# Fitting a minibinder to coatomer subunit zeta

The site on coatomer subunit zeta from Chytridiomycetes posed a problem of mixed chemistry. Nonpolar side chains lay among acidic and basic ones, on a surface built from helices, loops and a strand. A binder had to cover the greasy patches without stripping water from charged groups that it could not pair. All structures and outcomes described here were computed by a model that predicts structure, and none was tested experimentally.

Target sequence: MARPQTTSLYTTKAVIILDNEGKRLLSKYYQSEYSTSKEQKAFEKSLFEKTKKTTSEIIMFDNQIVVYKNSIDVFIYVLGSADENELILNHVLISFYEALSLLLKGQVEKRVMMENFDLVALALDETVDGGIILESEPTLIASRVTKKSSEADMPLSEQTVAQVFQRAQEQLARSLLK

Starting minibinder, 73 residues: NDYEIEFDDWEGFDIEEADDEDFFYYYSVLKYLLYLASGERFKLLSDKNKKKTLSRIKRLEDIVKKLNAKRQQ

Folding the sequences together gives this model.
Amino acid sequence: MARPQTTSLYTTKAVIILDNEGKRLLSKYYQSEYSTSKEQKAFEKSLFEKTKKTTSEIIMFDNQIVVYKNSIDVFIYVLGSADENELILNHVLISFYEALSLLLKGQVEKRVMMENFDLVALALDETVDGGIILESEPTLIASRVTKKSSEADMPLSEQTVAQVFQRAQEQLARSLLK
Amino acid sequence: NDYEIEFDDWEGFDIEEADDEDFFYYYSVLKYLLYLASGERFKLLSDKNKKKTLSRIKRLEDIVKKLNAKRQQ
């Protein structure tokens, strides 16, 4: 692989998905100046108002680069710092969108995304992790999501939920002992 | 970097107004959080975000139970 030239690997500050009324469907803030849910929702509202009448654009907003795409009744935003390369951010956006299109059989719209929220969230996790691009090939993203979804596809019962919760709580307890 | 997925905190959840689309949404969110909590990624979260994830799982389980009970009526 080519050696990077002393640039930050952290390209993405946030990925935000809003409906056509500006209401949050899903967002992840990896490196954010908005520390509370209230601040994040206020930012999302102003972002939607700025972008709601255009279908896709690259803009500077609140001292951040924002690339976004409107698909039917959802808006998908990828945010980076003001000095980030907007073409890299656009590539993240397009890779994620195309992976969603593959997973949702072309129906990238609110109802389908909400019904398959786990696939949407997993796809985001396969695209960006901690602000670092993990995968940029949509078919690979979709393939990894499908594999993980099938491995986790089990009926949710009170017993299953309780077992997962207990194991996770034990992990938290071990963490606190350090 | 320590982070977690952000979505509506369900402050406006109303059992009387909820429908099947709400059920599938909350159910799929719960599935994702259980996947996260059962995997290696959970170990890497801060204690704060581990607690937040567990709190969200409990809340979603309660919501899903209420919605499922409504659907049985």

The binder's N-terminal loop ran along the target strand around S27. Its first helix lay against the target helix bearing F117 and D118, while its second and third helices met the target's C-terminal helix. Each candidate was made from the current lead, the best design up to that point, and compared with it.

## 1. V29->N and F42->I

Binder V29, in the first helix, rested on target F117, and F42, in the second, lay against target A168 and Q171. With both replaced, predicted affinity was far lower, and the starting design remained the lead.

N29 still met F117, while I42 contacted target L172 instead. An amide is costly to bury against a phenyl ring, which may explain the drop, but the two substitutions were not separated.

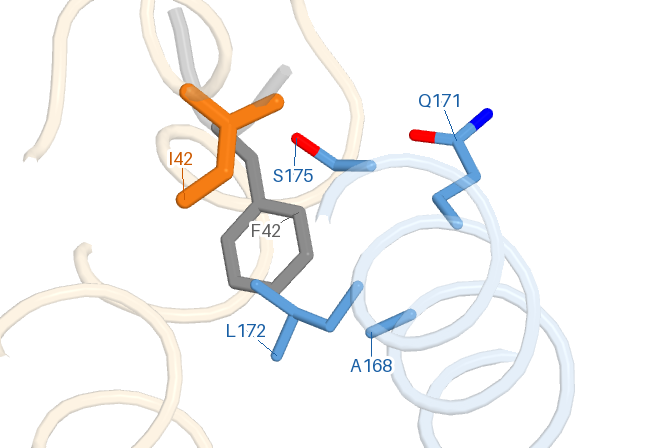
Binder F42->I near target A168, Q171 and L172, with the old side chain gray, the new one orange and target residues blue. These views use one predicted model apiece and draw its polar contacts as dashes; the discussion ignores those that don't recur across predictions.

## 2. Y3->S

In the binder's loop, Y3 touched target K28, Y30 and G130 and hydrogen-bonded to D129 and the G130 backbone. Serine was predicted to boost binding, and this candidate became the current lead.

S3 retained only the K28 contact. The contacts do not explain the gain, although the large ring may have constrained the loop.

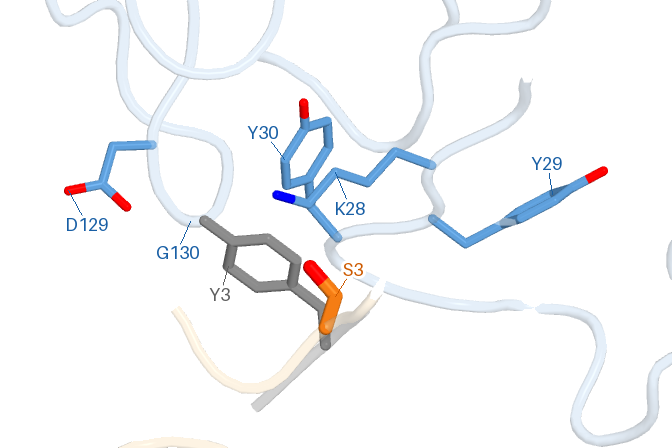
Binder Y3->S beside target K28, Y30, D129 and G130.

## 3. E4->D, L34->V and L54->M

Binder E4, in the loop, only grazed target S27 and K28. L34, in the first helix, contacted target L156, V161 and V164, and L54, in the third, met F165, A168, Q169 and L172. The candidate ranked lower and was dropped.

D4 behaved like the glutamate, V34 reached only L156, and M54 lay against V164, F165 and A168. Reduced nonpolar burial by the shorter valine was one plausible cause.

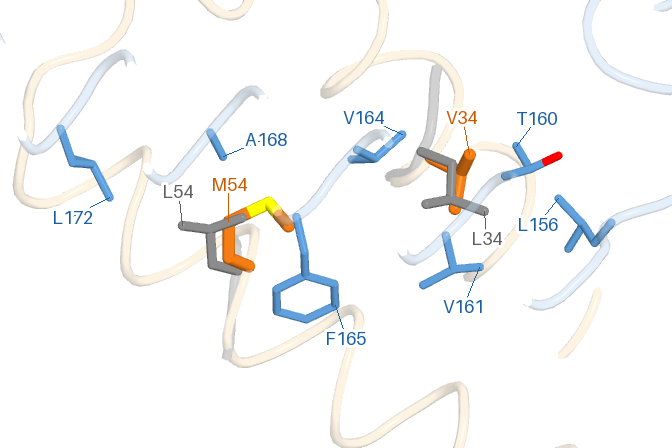
Binder L54->M and L34->V among target L156, V161, V164, F165 and A168.

## 4. Q72->K

Binder Q72, near the end of the third helix, had no consistent partner on the target. Predicted affinity was essentially unchanged, and the substitution was not kept.

The lysine found no partner either, so its charge probably had little to act on.

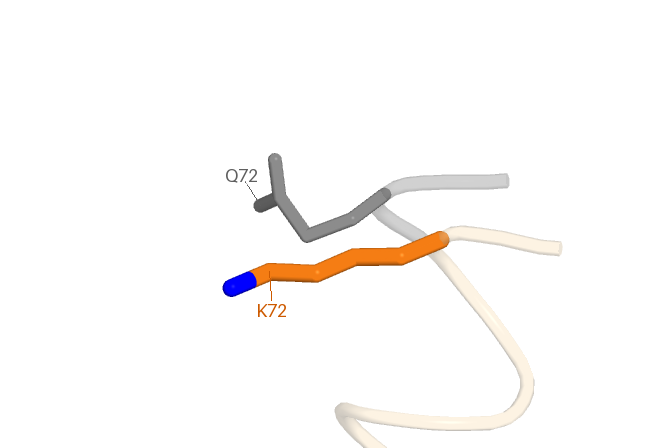
Binder Q72->K, with no target residue near enough to be drawn.

## 5. E11->K, S28->R and K51->P

Binder E11, in the loop, brushed target K41. S28, in the first helix, sat against target F117 and D118 and hydrogen-bonded to the backbone of M114 and F117. K51, in the third helix, touched target L172 and L176. The calculation strongly disfavored this candidate.

R28 gained a salt bridge to D118 and a hydrogen bond to the target's E115 backbone, but lost the serine's hydrogen bonds. K11 made no lasting contact, and P51 kept only L172. Arginine may have been too bulky for so close an approach, and proline may have disturbed its helix.

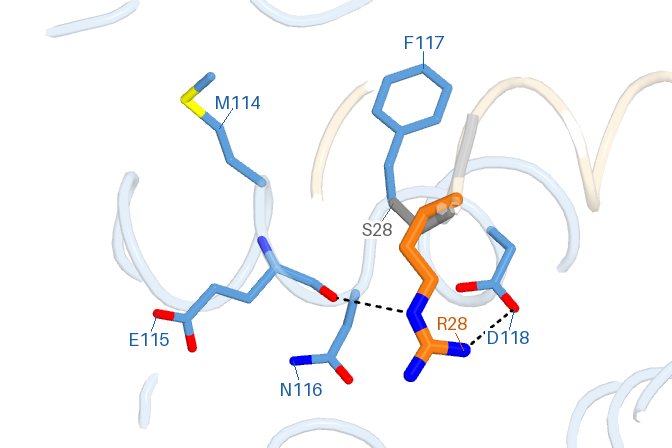
Binder S28->R beside target M114, E115, F117 and D118.

## 6. Y32->R and L34->I

In the binder's first helix, Y32 lay across target D118, A121 and L122 and hydrogen-bonded to D125, while L34 contacted target L156, V161 and V164. This pair was predicted to bind far worse.

The binder could not be placed reliably, so no new contacts could be read. Losing tyrosine's combination of ring and hydroxyl was a reasonable suspect, though isoleucine may have contributed.

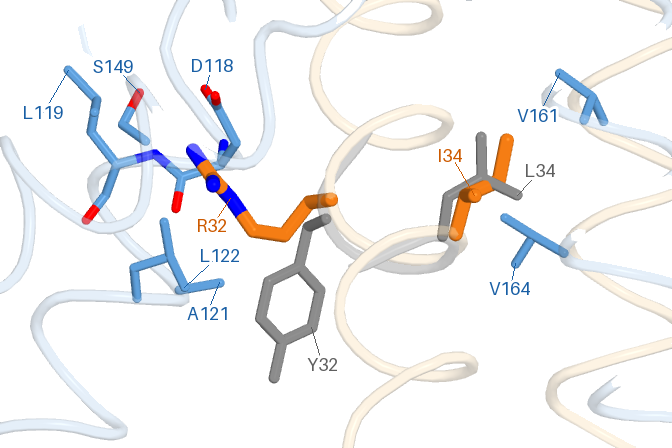
Binder Y32->R and L34->I, laid onto the earlier design's pose, near target D118, A121, L122, V161 and V164.

## 7. E6->Y and F7->M

In the loop, binder E6 touched target R24 and S27 and paired with the S27 backbone, and F7 leaned on target F117. The substitutions were predicted to diminish binding, leaving the lead unchanged.

Y6 kept the backbone pairing and reached target Y29 and Q40, and M7 still met F117. However, the pose shifted, and binder L34 lost target L156 and V161. Gains at the loop may have come at the expense of packing elsewhere.

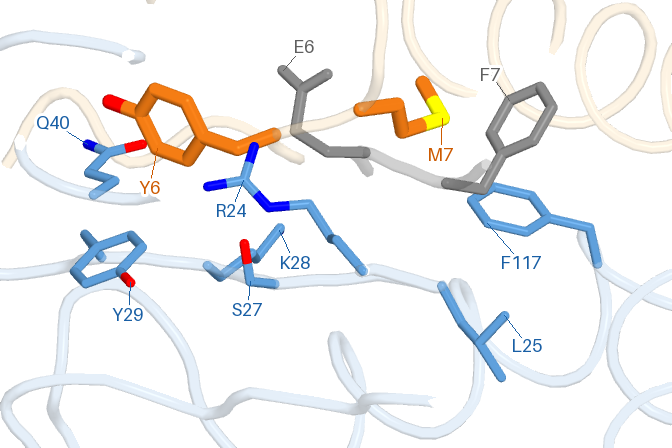
Binder E6->Y and F7->M with target R24, S27, Y29, Q40 and F117.

## 8. D8->P, E21->S and Y35->R

Binder D8, in the loop, made only glancing contact with target R24 and L25. In the first helix, E21 touched target R111 but sat near the like charge of E115, and Y35 contacted target L122, K148 and A152. Predicted affinity was higher, and all three substitutions entered the current lead.

P8 rested on L25, S21 hydrogen-bonded to E115, and R35 bonded to the K148 backbone. The pose shifted, bringing binder F23 and F24 onto target L156 and binder Y27 onto V161, while binder L34 left L156. Relief of charge repulsion and better nonpolar packing could both have helped, but no substitution was isolated.

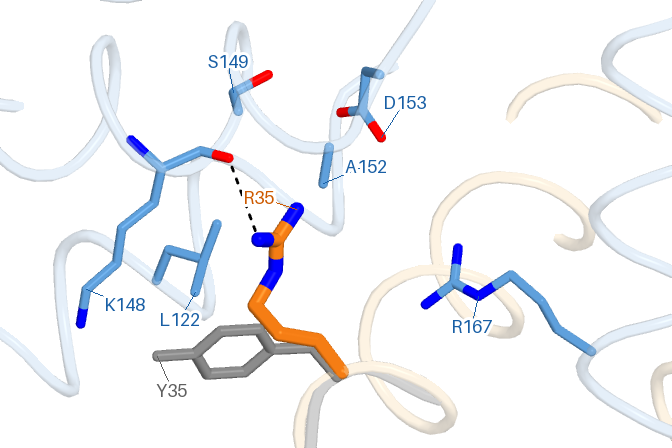
Binder Y35->R, with the old binder laid onto the new pose, near target L122, K148 and A152.

## 9. S3->W and F7->D

Binder S3 now touched target Y30, while F7 contacted target F117 and hydrogen-bonded through its backbone to R24. The candidate ranked far lower.

W3 met target K28, but D7 had no stable partner, the pose moved, and binder E6 lost its backbone pairing with target S27. Replacing a phenyl ring with a carboxylate probably loosened the loop, although renewed bulk at position 3 may also have hurt.

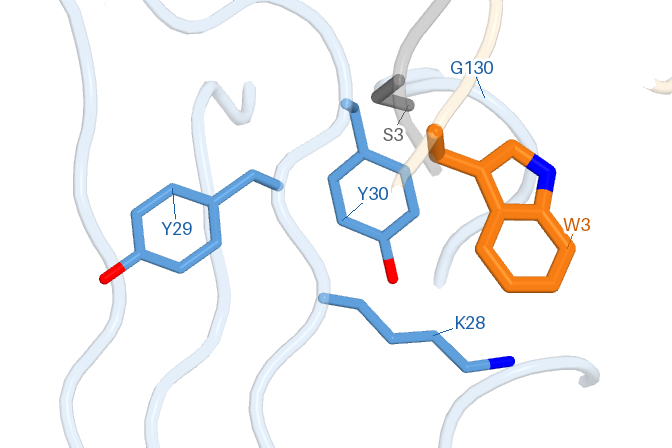
Binder S3->W beside target K28, Y29, Y30 and G130.

## 10. Y25->R, Y27->D and L34->I

Along the binder's first helix, Y25 covered target M114 and F117, Y27 covered L156, V161 and V164, and L34 now met V164, R167 and A168. The calculation disfavored the combination.

In a shifted pose, R25 kept only M114, D27 scarcely reached L156, and I34 contacted V161 and V164. Exchanging aromatic rings for charges over nonpolar surface was the likely cost.

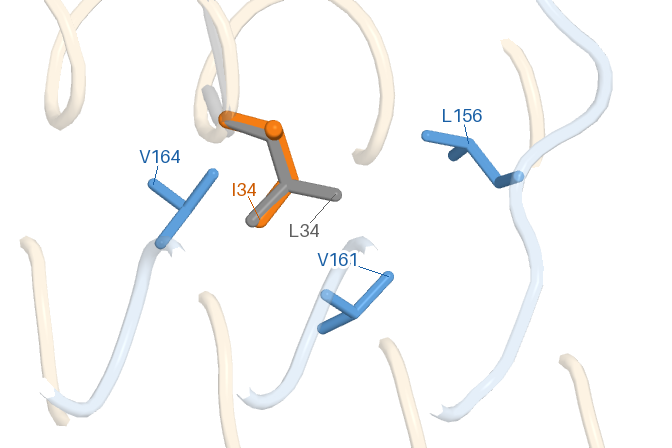
Binder L34->I, with the old binder laid onto the new pose, near target L156, V161 and V164.

## 11. F23->M, V29->I and L34->A

In the same helix, binder F23 touched target L156, V29 touched F117, and L34 lay against V164, R167 and A168. Predicted binding was much worse.

The binder shifted. I29 still met F117, but M23 held no contact, A34 only skimmed V164, and binder F24 lost L156. Thinner hydrophobic coverage seemed the simplest explanation, though crowding by I29 could not be excluded.

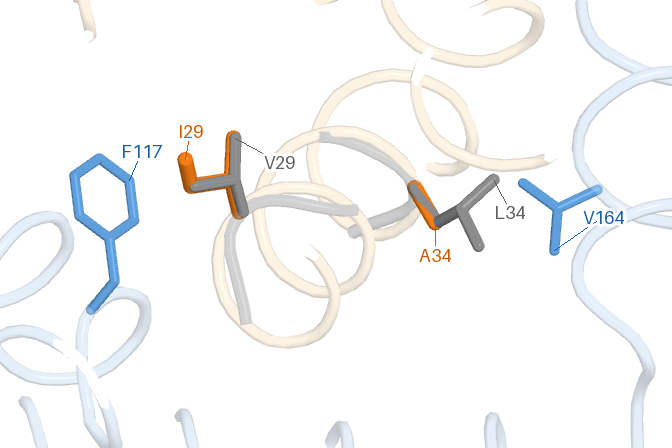
Binder L34->A and V29->I, with the old binder laid onto the new pose, beside target F117 and V164.

## 12. Y25->R and Q72->M

Binder Y25 spanned target M114 and F117, and Q72 now lay just within reach of target E158. This candidate ranked lower than the current lead.

The pose changed, R25 again kept M114 without F117, and M72 found no partner. The recurrence suggested that the missing ring at position 25 mattered.

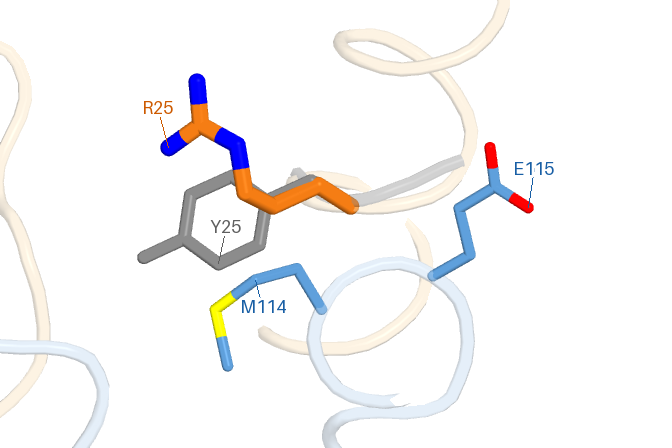
Binder Y25->R, with the old binder laid onto the new pose, near target M114 and E115.

## 13. E4->V and Q72->K

Both binder residues were peripheral, with E4 grazing target S27 and K28 and Q72 grazing E158. The pair was predicted to bind better and was carried into the current lead.

V4 stayed peripheral, but K72 formed a salt bridge with E158. In the loop, binder N1 gained a hydrogen bond to the target's Y30 backbone, I5 reached target F117, and P8 reached R24. Lysine alone had made no difference in candidate 4, so the intervening change of pose may have given it a partner. Valine might equally have helped by settling the loop.

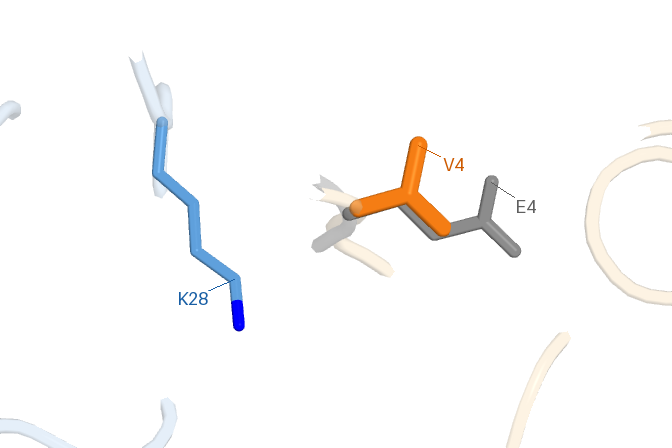
Binder E4->V beside target K28.

## 14. Y25->I

Binder Y25, still against target M114 and F117, was this time replaced alone. Predicted affinity was lower, so tyrosine stayed.

I25 contacted target M114 and E115 but missed F117, as arginine had. Hydrophobicity alone was apparently insufficient, and the position probably needed the ring's shape and reach.

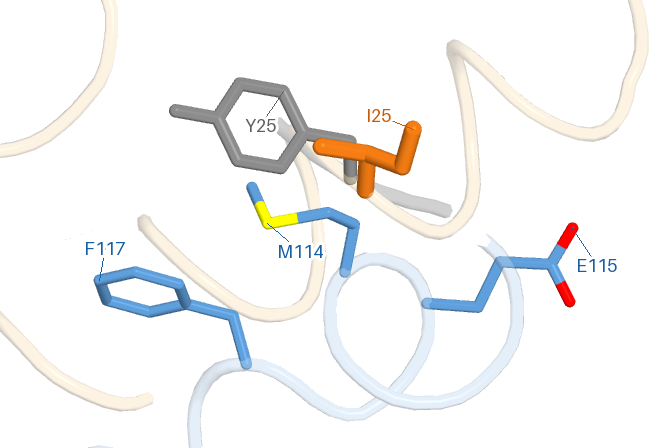
Binder Y25->I with target M114, E115 and F117.

## 15. V4->F, Y32->L and L34->Q

Binder V4 lay at the fringe of target S27 and K28. Y32 covered target D118, A121 and L122 and bonded to D125, and L34 met target V164, R167 and A168. The substitutions were predicted to diminish binding greatly and were discarded.

No trustworthy placement emerged. As in candidate 6, positions 32 and 34 had changed together, suggesting that at least one of them anchored the helix.

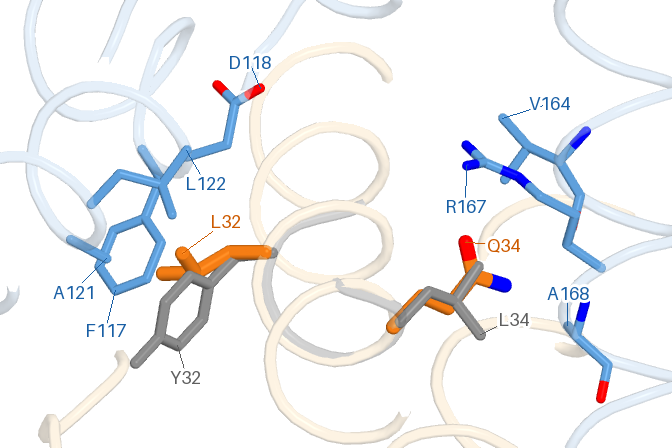
Binder Y32->L and L34->Q, laid onto the earlier design's pose, near target D118, A121, L122, V164 and A168.

## The final design and what the target wants

Candidate 13 was the best overall and ranked far higher than the start. It carried Y3->S, E4->V, D8->P, E21->S, Y35->R and Q72->K.

Final sequence: NDSVIEFPDWEGFDIEEADDSDFFYYYSVLKYLLRLASGERFKLLSDKNKKKTLSRIKRLEDIVKKLNAKRKQ

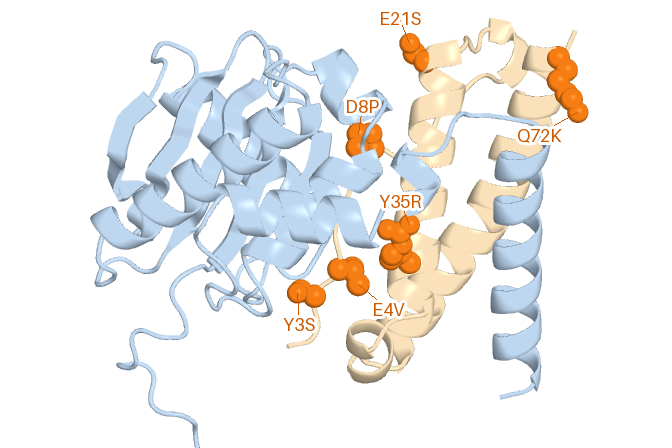
The final complex, with the target pale blue, the binder pale orange and side chains that differ from the start as orange spheres.

The predictions favored a binder that surrounded target F117 with nonpolar side chains, here I5, F7, Y25 and V29, with the cleanest evidence for a ring at position 25. Alongside these, the binder's small S28 bonded to the target backbone, Y32 bonded to target D125, and the E6 backbone paired with target S27. Binder F23, F24, Y27 and L34 supplied aromatic and aliphatic cover for a second patch running from target L156 to A168.

At the margins, the calculation preferred serine to tyrosine at binder position 3. As parts of combinations, it also favored V4, P8, a neutral S21 beside target E115, and positive R35 and K72, which ended up paired with target E151 and E158.

Disfavored candidates often put polar, charged or shorter side chains on the nonpolar patches, and others replaced Y32 and L34 together or combined bulk at position 28 with a helical proline. Because most substitutions came in groups, these patterns were firmer than the verdict on any one residue.